# A minibinder against a fungal 3beta-hydroxysteroid 3-dehydrogenase

The surface that the binder covered on 3beta-hydroxysteroid 3-dehydrogenase from Xylariales had two parts: the edge of a beta sheet, which offered backbone hydrogen bonds, and an adjoining helical face rich in aromatic and aliphatic side chains. The starting minibinder, 76 residues long, laid its N-terminal strand along the sheet and its helices against the neighbouring surface.

Target sequence: MSTKGTILLTGANGGLGVAVVRKIVSRPELAAYHGLYAVRESSSSQRLRSALRDATVGPHSHDIVSLDLTRLDAVRDVATTINARVAAGEIPPIRALILNAAYLEFEEQTWTAEGFDTSFAATYLGHWLLTLMLLQSVDRNYGRILVIGSSAHE

Starting binder sequence: MVITISLKTLLEIIEIVKKNSDDLEEALVKLLIFHYNILQDEEDREIEPEDYEKYSKASEEQYKKMKKMVRKVLNS

In silico complex, binder last:
Amino acid sequence: MSTKGTILLTGANGGLGVAVVRKIVSRPELAAYHGLYAVRESSSSQRLRSALRDATVGPHSHDIVSLDLTRLDAVRDVATTINARVAAGEIPPIRALILNAAYLEFEEQTWTAEGFDTSFAATYLGHWLLTLMLLQSVDRNYGRILVIGSSAHE
Amino acid sequence: MVITISLKTLLEIIEIVKKNSDDLEEALVKLLIFHYNILQDEEDREIEPEDYEKYSKASEEQYKKMKKMVRKVLNS
């Protein structure tokens, strides 16, 4: 298991999420982190699994977890499990908690004239619940929360 | 774009939101407004606690719509 830290990425099977994973596994300094890759349905995460198999820079410790951000009970369960694993030393503290806009791919409305619809609001609340529950597992000195928008390609 | 927030900064922003909110529902509305507004930036940046005020603004119409949606999610 890597001792460098954990990179937790939501939306890891979406277009932007997979691009992030490919960057992680192609850079030795990033691949040394433990990857914790959250996807809506782990059994249907073919794009993510393909990116992980294409890794060529060396071993990359990772886990793929199912997380439906629109279900607050699911978010609570996943966060509780992650906190327990960090407390037990099974995975390192979170070095980067990456809140990925991949779930924006299902968004049909903006905030302007019509405002957010309920499923969009639930997804954002799911991200906040996840973040608030995981704060105890974020590295006190070097932990970062990253918010990725639709234009984040670099 | 990538918006970066340190743990310390996030905790400070959460405290500001808590002090300015009457209940959990209002606090969540403010955090969602903050989240939405930082996504409107077009350049990478690191958030400082002083930036909360910049990203906390919403029209009365936007606030009411967000509050209604948050209430629906919390009560469903």

Binding was never measured, and all structures and outcomes described here are computational predictions. A script chose the replacements, and each candidate was compared with the working design, the best one up to that point.

## Leu10→Lys

Leu10→Lys, in the binder's first helix, made the modelled interaction much weaker. The leucine had rested against target Trp128 and Ile145, and with lysine the binder could no longer be placed reliably. Burying a charge among nonpolar groups was the likely cost. Leucine stayed.

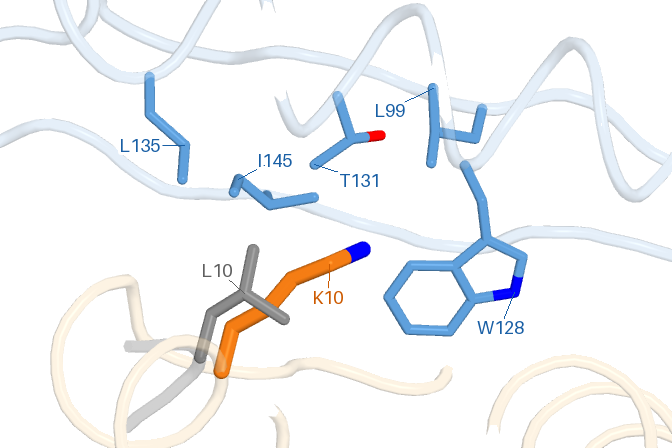
Leu10→Lys, with the old side chain in gray, the new one in orange, and target residues including Trp128 and Ile145 in blue. Only one of the repeated predictions is pictured each time, with dashes for its possible hydrogen bonds; the discussion ignores those that don't recur across predictions.

## Met1→Leu/Phe34→Tyr/Tyr36→Ile

This candidate changed the strand's first residue and two positions in the second helix, and the modelled interaction weakened sharply. Met1 had hydrogen-bonded to target Gly149 and Ser151, while Phe34 had touched target Trp128 and Tyr36 target Phe116. No dependable binding geometry emerged to separate the three effects, and all were discarded.

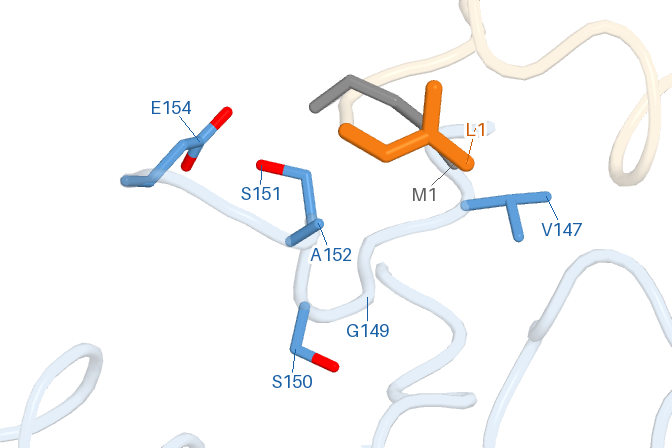
Met1→Leu beside target Gly149, Ser150 and Ser151.

## Met1→Ser/Ile3→Val/His35→Tyr

A much stronger modelled interaction followed these replacements, two in the strand and one in the second helix. Ser1 kept the backbone pairing with target Gly149 and extended it to Ser151, and Val3 preserved the pairing with target Val147. His35 had contacted target Tyr124 and hydrogen-bonded to Trp128. Tyrosine gave up that bond but lay against both rings and also reached target Leu99, His127 and Val147.

The binder shifted, and its Leu7 gained a backbone hydrogen bond to target Gly143. The larger ring plausibly filled the space between the target's helix and sheet better, although its contribution was not isolated. The candidate became the working design.

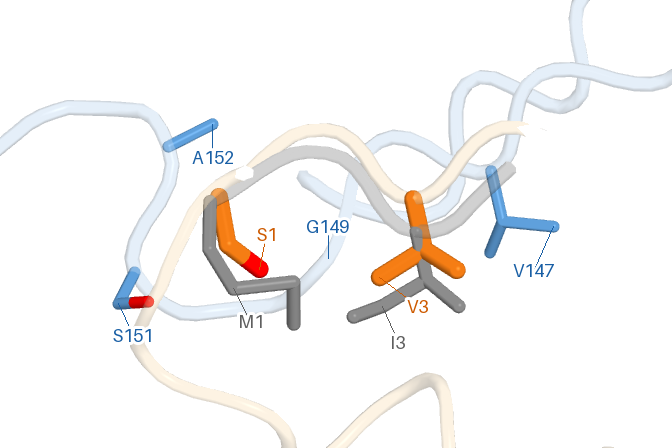
Met1→Ser/Ile3→Val along target Val147, Gly149 and Ser151.

## Met69→Thr

With Met69→Thr in the fourth helix, the modelled interaction became far weaker. Methionine had spanned target Phe116, Ala121, Tyr124 and Leu125, whereas threonine reached only Ala121. A short, polar side chain apparently could not cover this hydrophobic patch, and methionine was retained.

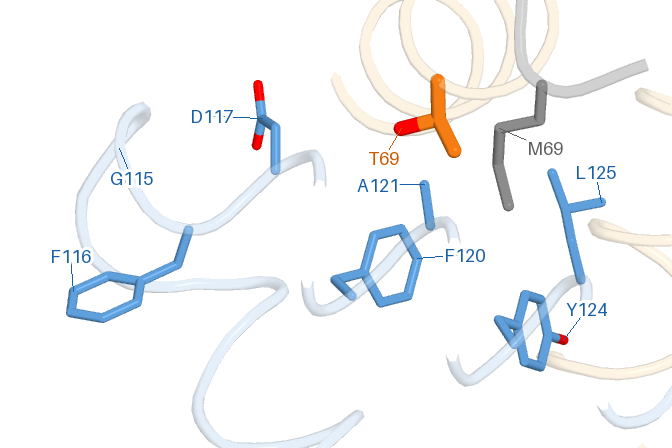
Met69→Thr facing target Phe116, Ala121, Tyr124 and Leu125.

## Gln40→Asn

Shortening Gln40 to asparagine in the second helix left the modelled interaction essentially unchanged. Neither amide held a persistent contact with the target, so there was probably little to lose. The replacement was not kept.

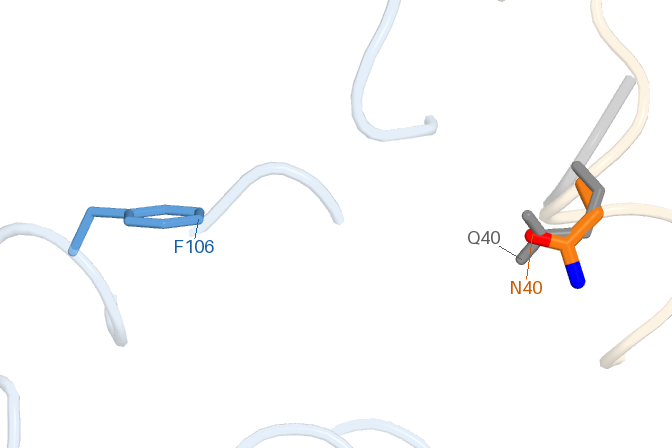
Gln40→Asn near target Phe106.

## Asp41→Trp

The loop replacement Asp41→Trp greatly weakened the modelled interaction. Aspartate had made no lasting contact, and tryptophan added a backbone hydrogen bond to target Ser151. Elsewhere, binder Leu7 lost its bond to target Gly143, and the second helix lost some packing as the first gained some. The bulky ring may have disturbed the binder's seating, but the local contacts did not explain the loss. Aspartate stayed.

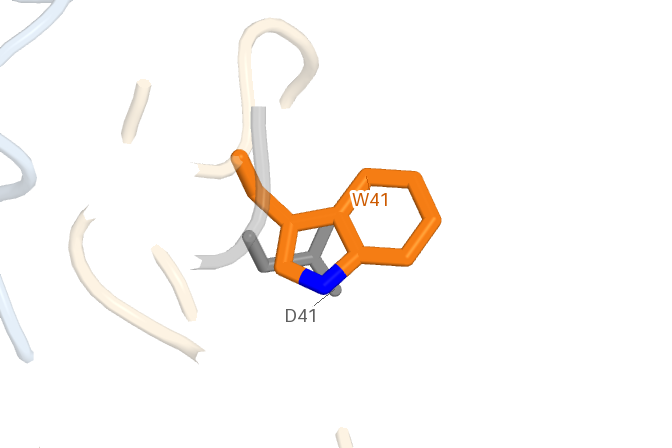
Asp41→Trp, with no target residue near enough to be shown.

## Ile5→Tyr/Leu32→Glu/Gln40→Trp

The modelled interaction was much weaker after these changes to the strand and second helix. Tyr5 kept its backbone bond to target Ile145 and added packing there and at Val147, while Trp40 reached target Glu105. Glu32 remained against target Tyr124 and Leu125 but lost leucine's contact with Trp128. A carboxylate on this nonpolar surface was a plausible, unproven cause. None of the three was kept.

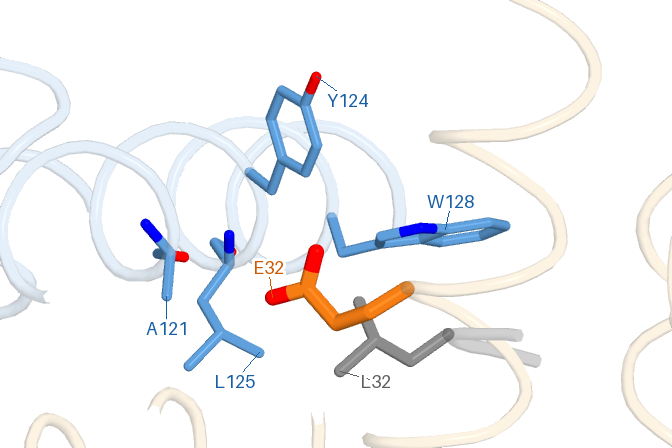
Leu32→Glu among target Tyr124, Leu125 and Trp128.

## Leu39→Thr/Val70→Thr/Lys72→Glu

Together, one replacement in the second helix and two in the fourth weakened the modelled interaction. Thr39 formed hydrogen bonds to target Tyr124 and Ser150 but no longer met Val147. Binder position 70 lost a glancing contact with target Trp128, and position 72 left target Phe116. The new polar bonds seemingly did not repay the lost packing, and the set was dropped.

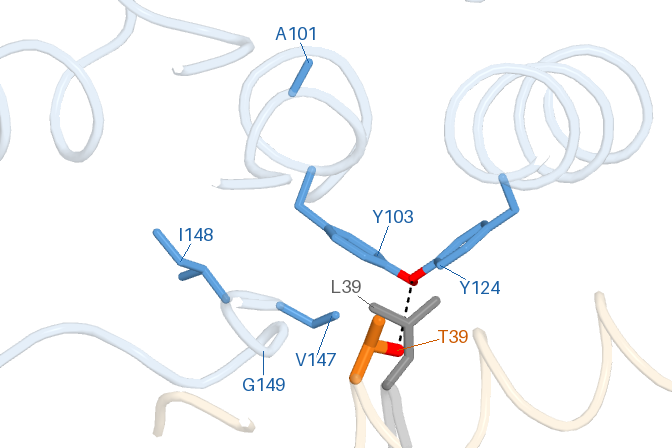
Leu39→Thr near target Tyr124 and Val147.

## Ser1→Gly/Leu7→Ala/Lys72→Pro

These replacements in the strand, first helix and fourth helix made no appreciable difference to the modelled interaction. Gly1 kept the backbone bond to target Gly149 but released Ser151, and Ala7 kept the bond to target Gly143 but left Val138. Pro72 only grazed target Leu72, where lysine had met Phe116. New contacts from binder Leu10 and Leu11 may have offset the losses. The working design stood.

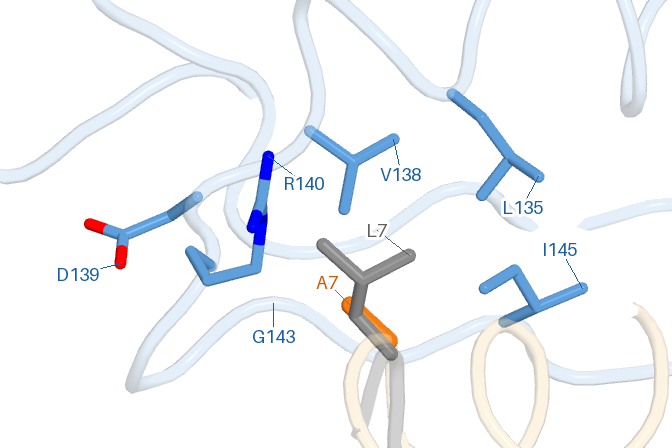
Leu7→Ala beside target Val138, Arg140 and Gly143.

## Ile5→Val/Leu32→Ile/Tyr35→Phe

Three conservative replacements in the strand and second helix left the modelled interaction far weaker. Val5 still paired with target Ile145, but Ile32 lost target Trp128. Phe35 touched only Trp128, giving up target Leu99, Tyr124, His127 and Val147. The tyrosine hydroxyl or the shape of leucine may have helped seat the helix, but their effects could not be separated. All three were rejected.

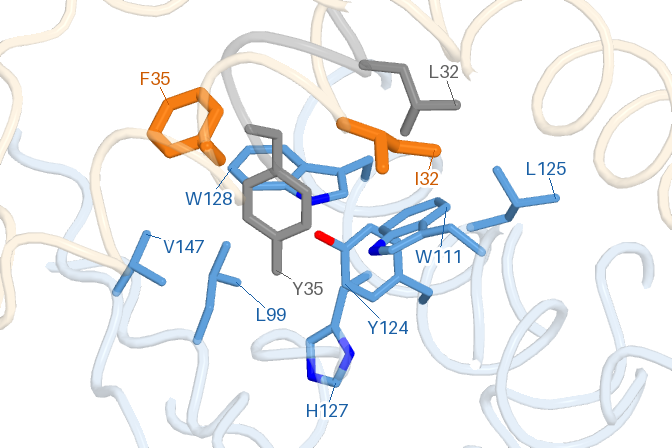
Leu32→Ile/Tyr35→Phe with target Leu99, Tyr124, His127 and Trp128.

## Leu7→Lys

Leu7→Lys, at the start of the first helix, strengthened the modelled interaction. Leucine had touched target Val138 and shared a backbone bond with Gly143. Lysine preserved both, added packing against target Leu135 and Arg140, and hydrogen-bonded to the backbone of Leu135 and Val138. Its methylene chain probably supplied nonpolar contact while its amino group reached carbonyls exposed where the target helix ended. The replacement entered the working design.

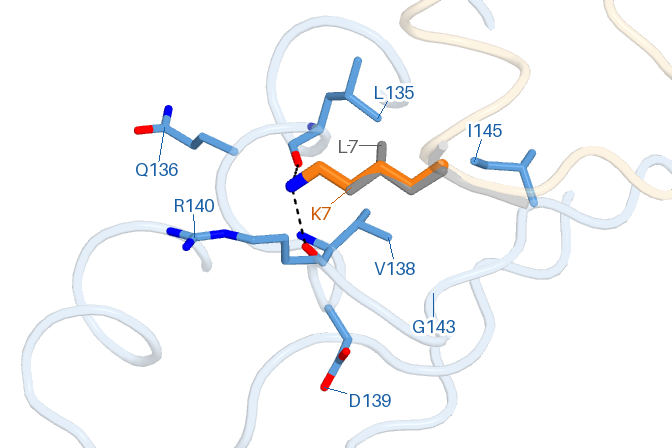
Leu7→Lys next to target Leu135, Val138 and Arg140.

## Val3→Met/Gln40→Trp/Glu42→Arg

The modelled interaction held about level when the strand, second helix and following loop were changed together. Met3 maintained the backbone pairing with target Val147. Trp40 traded the hydrogen bond that glutamine now made to target His153 for packing against Phe120 and Ser150. Arg42 formed a salt bridge with target Glu154, which glutamate had only brushed. Binder Ile38 and Leu39, however, lost target Val147, perhaps cancelling these gains. The candidate was not adopted.

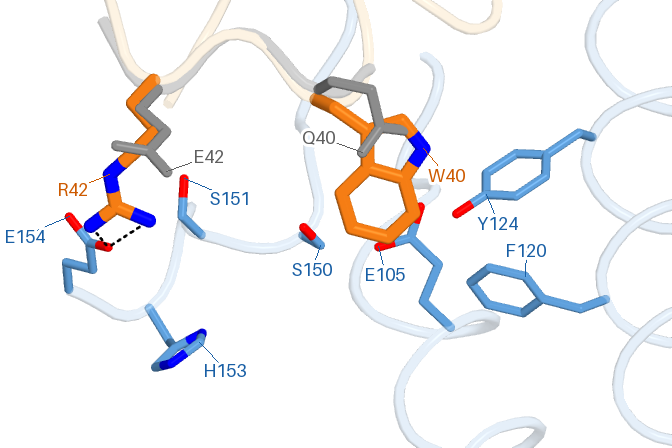
Gln40→Trp/Glu42→Arg with target Phe120, Ser150, His153 and Glu154.

## Leu28→Tyr

A weaker modelled interaction resulted from Leu28→Tyr in the second helix. Tyrosine retained leucine's contact with target Trp128 and added Leu132, but binder Val73 parted from target Leu129. The larger ring may have crowded the neighbouring packing. Leucine was retained.

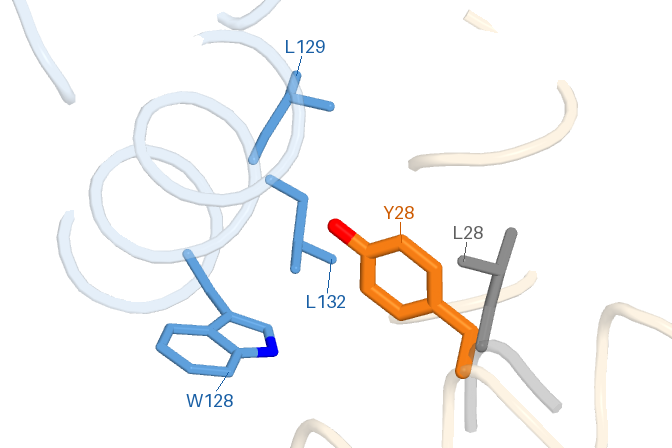
Leu28→Tyr against target Trp128, Leu129 and Leu132.

## Leu10→Glu

Placing glutamate at position 10 of the first helix made the modelled interaction much weaker. It still touched target Leu135 and also reached Ile145, but binder Lys7 lost target Arg140, and binder Tyr35 and Ile38 lost target Val147. Both charges had now fared badly here, suggesting a need for a nonpolar side chain. Leucine stayed.

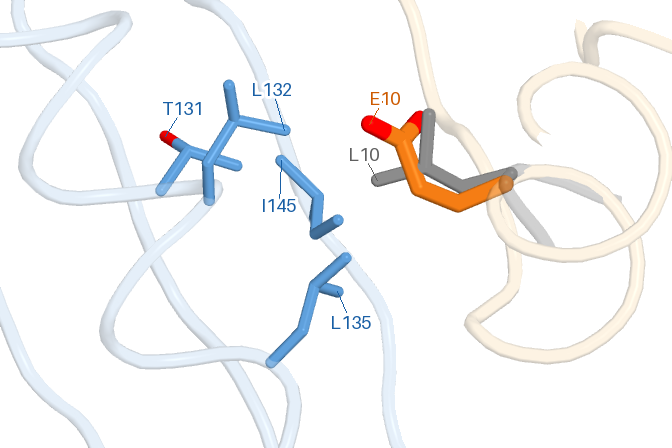
Leu10→Glu near target Leu132, Leu135 and Ile145.

## Leu32→Ala

Trimming Leu32 to alanine in the second helix weakened the modelled interaction. Leucine had lain against target Tyr124, Leu125 and Trp128. Alanine kept only the Trp128 packing, though it made a backbone hydrogen bond to Tyr124. The methyl group probably left the site underfilled, and the replacement was discarded.

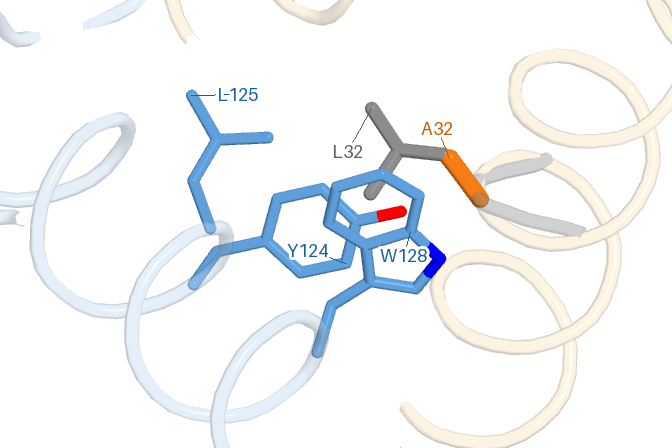
Leu32→Ala facing target Tyr124, Leu125 and Trp128.

## Leu10→Val

Leu10→Val in the first helix had little effect on the modelled interaction. Valine, like leucine, touched target Leu135, consistent with a site more sensitive to charge than to a small loss of volume. It was not carried forward.

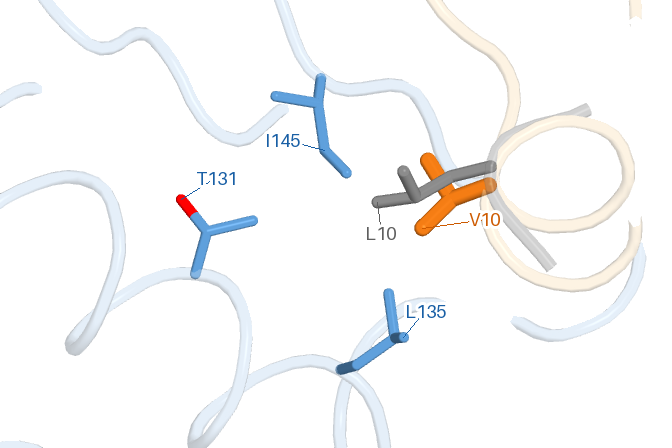
Leu10→Val beside target Thr131, Leu135 and Ile145.

## The resulting design

The best design overall carried Met1→Ser/Ile3→Val/Leu7→Lys/His35→Tyr. Its interface was predicted with confidence, and its modelled interaction was far stronger than that of the starting binder.

Final binder sequence: SVVTISKKTLLEIIEIVKKNSDDLEEALVKLLIFYYNILQDEEDREIEPEDYEKYSKASEEQYKKMKKMVRKVLNS

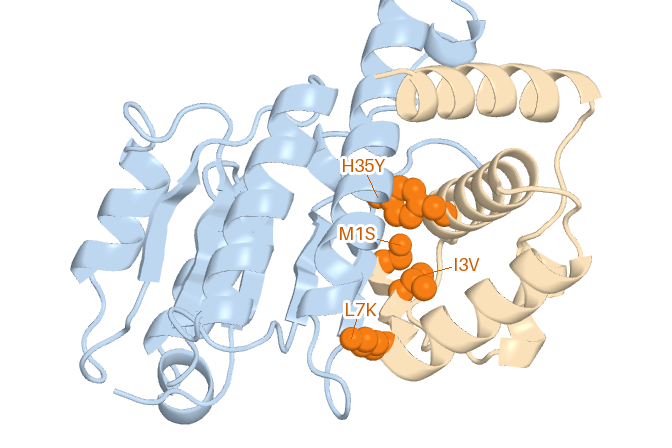
The whole final complex, with the target in pale blue, the binder in pale orange and the side chains that differ from the start as orange spheres.

## What the target asked of a binder

The predictions favored a strand whose positions 1, 3 and 5 paired with target Gly149, Val147 and Ile145. These were backbone bonds, and they survived several side-chain changes. Beside the strand, the favored binder covered target Tyr124, Leu125 and Trp128 with a closely fitted, largely hydrophobic cluster: leucine at 28 and 32, a long nonpolar methionine at 69 and, on the evidence of combined replacements only, tyrosine at 35 and leucine at 39. Position 10 suited leucine or valine, while position 7 did best with a lysine that could reach the target backbone at Leu135 and Val138.

The predictions disfavored either charge at position 10, shortened side chains at 32 and 69, and bulky aromatics at 28 and 41. Added hydrogen bonds or a salt bridge brought no predicted gain in candidates that also lost the second helix's packing against target Val147, in whole or in part.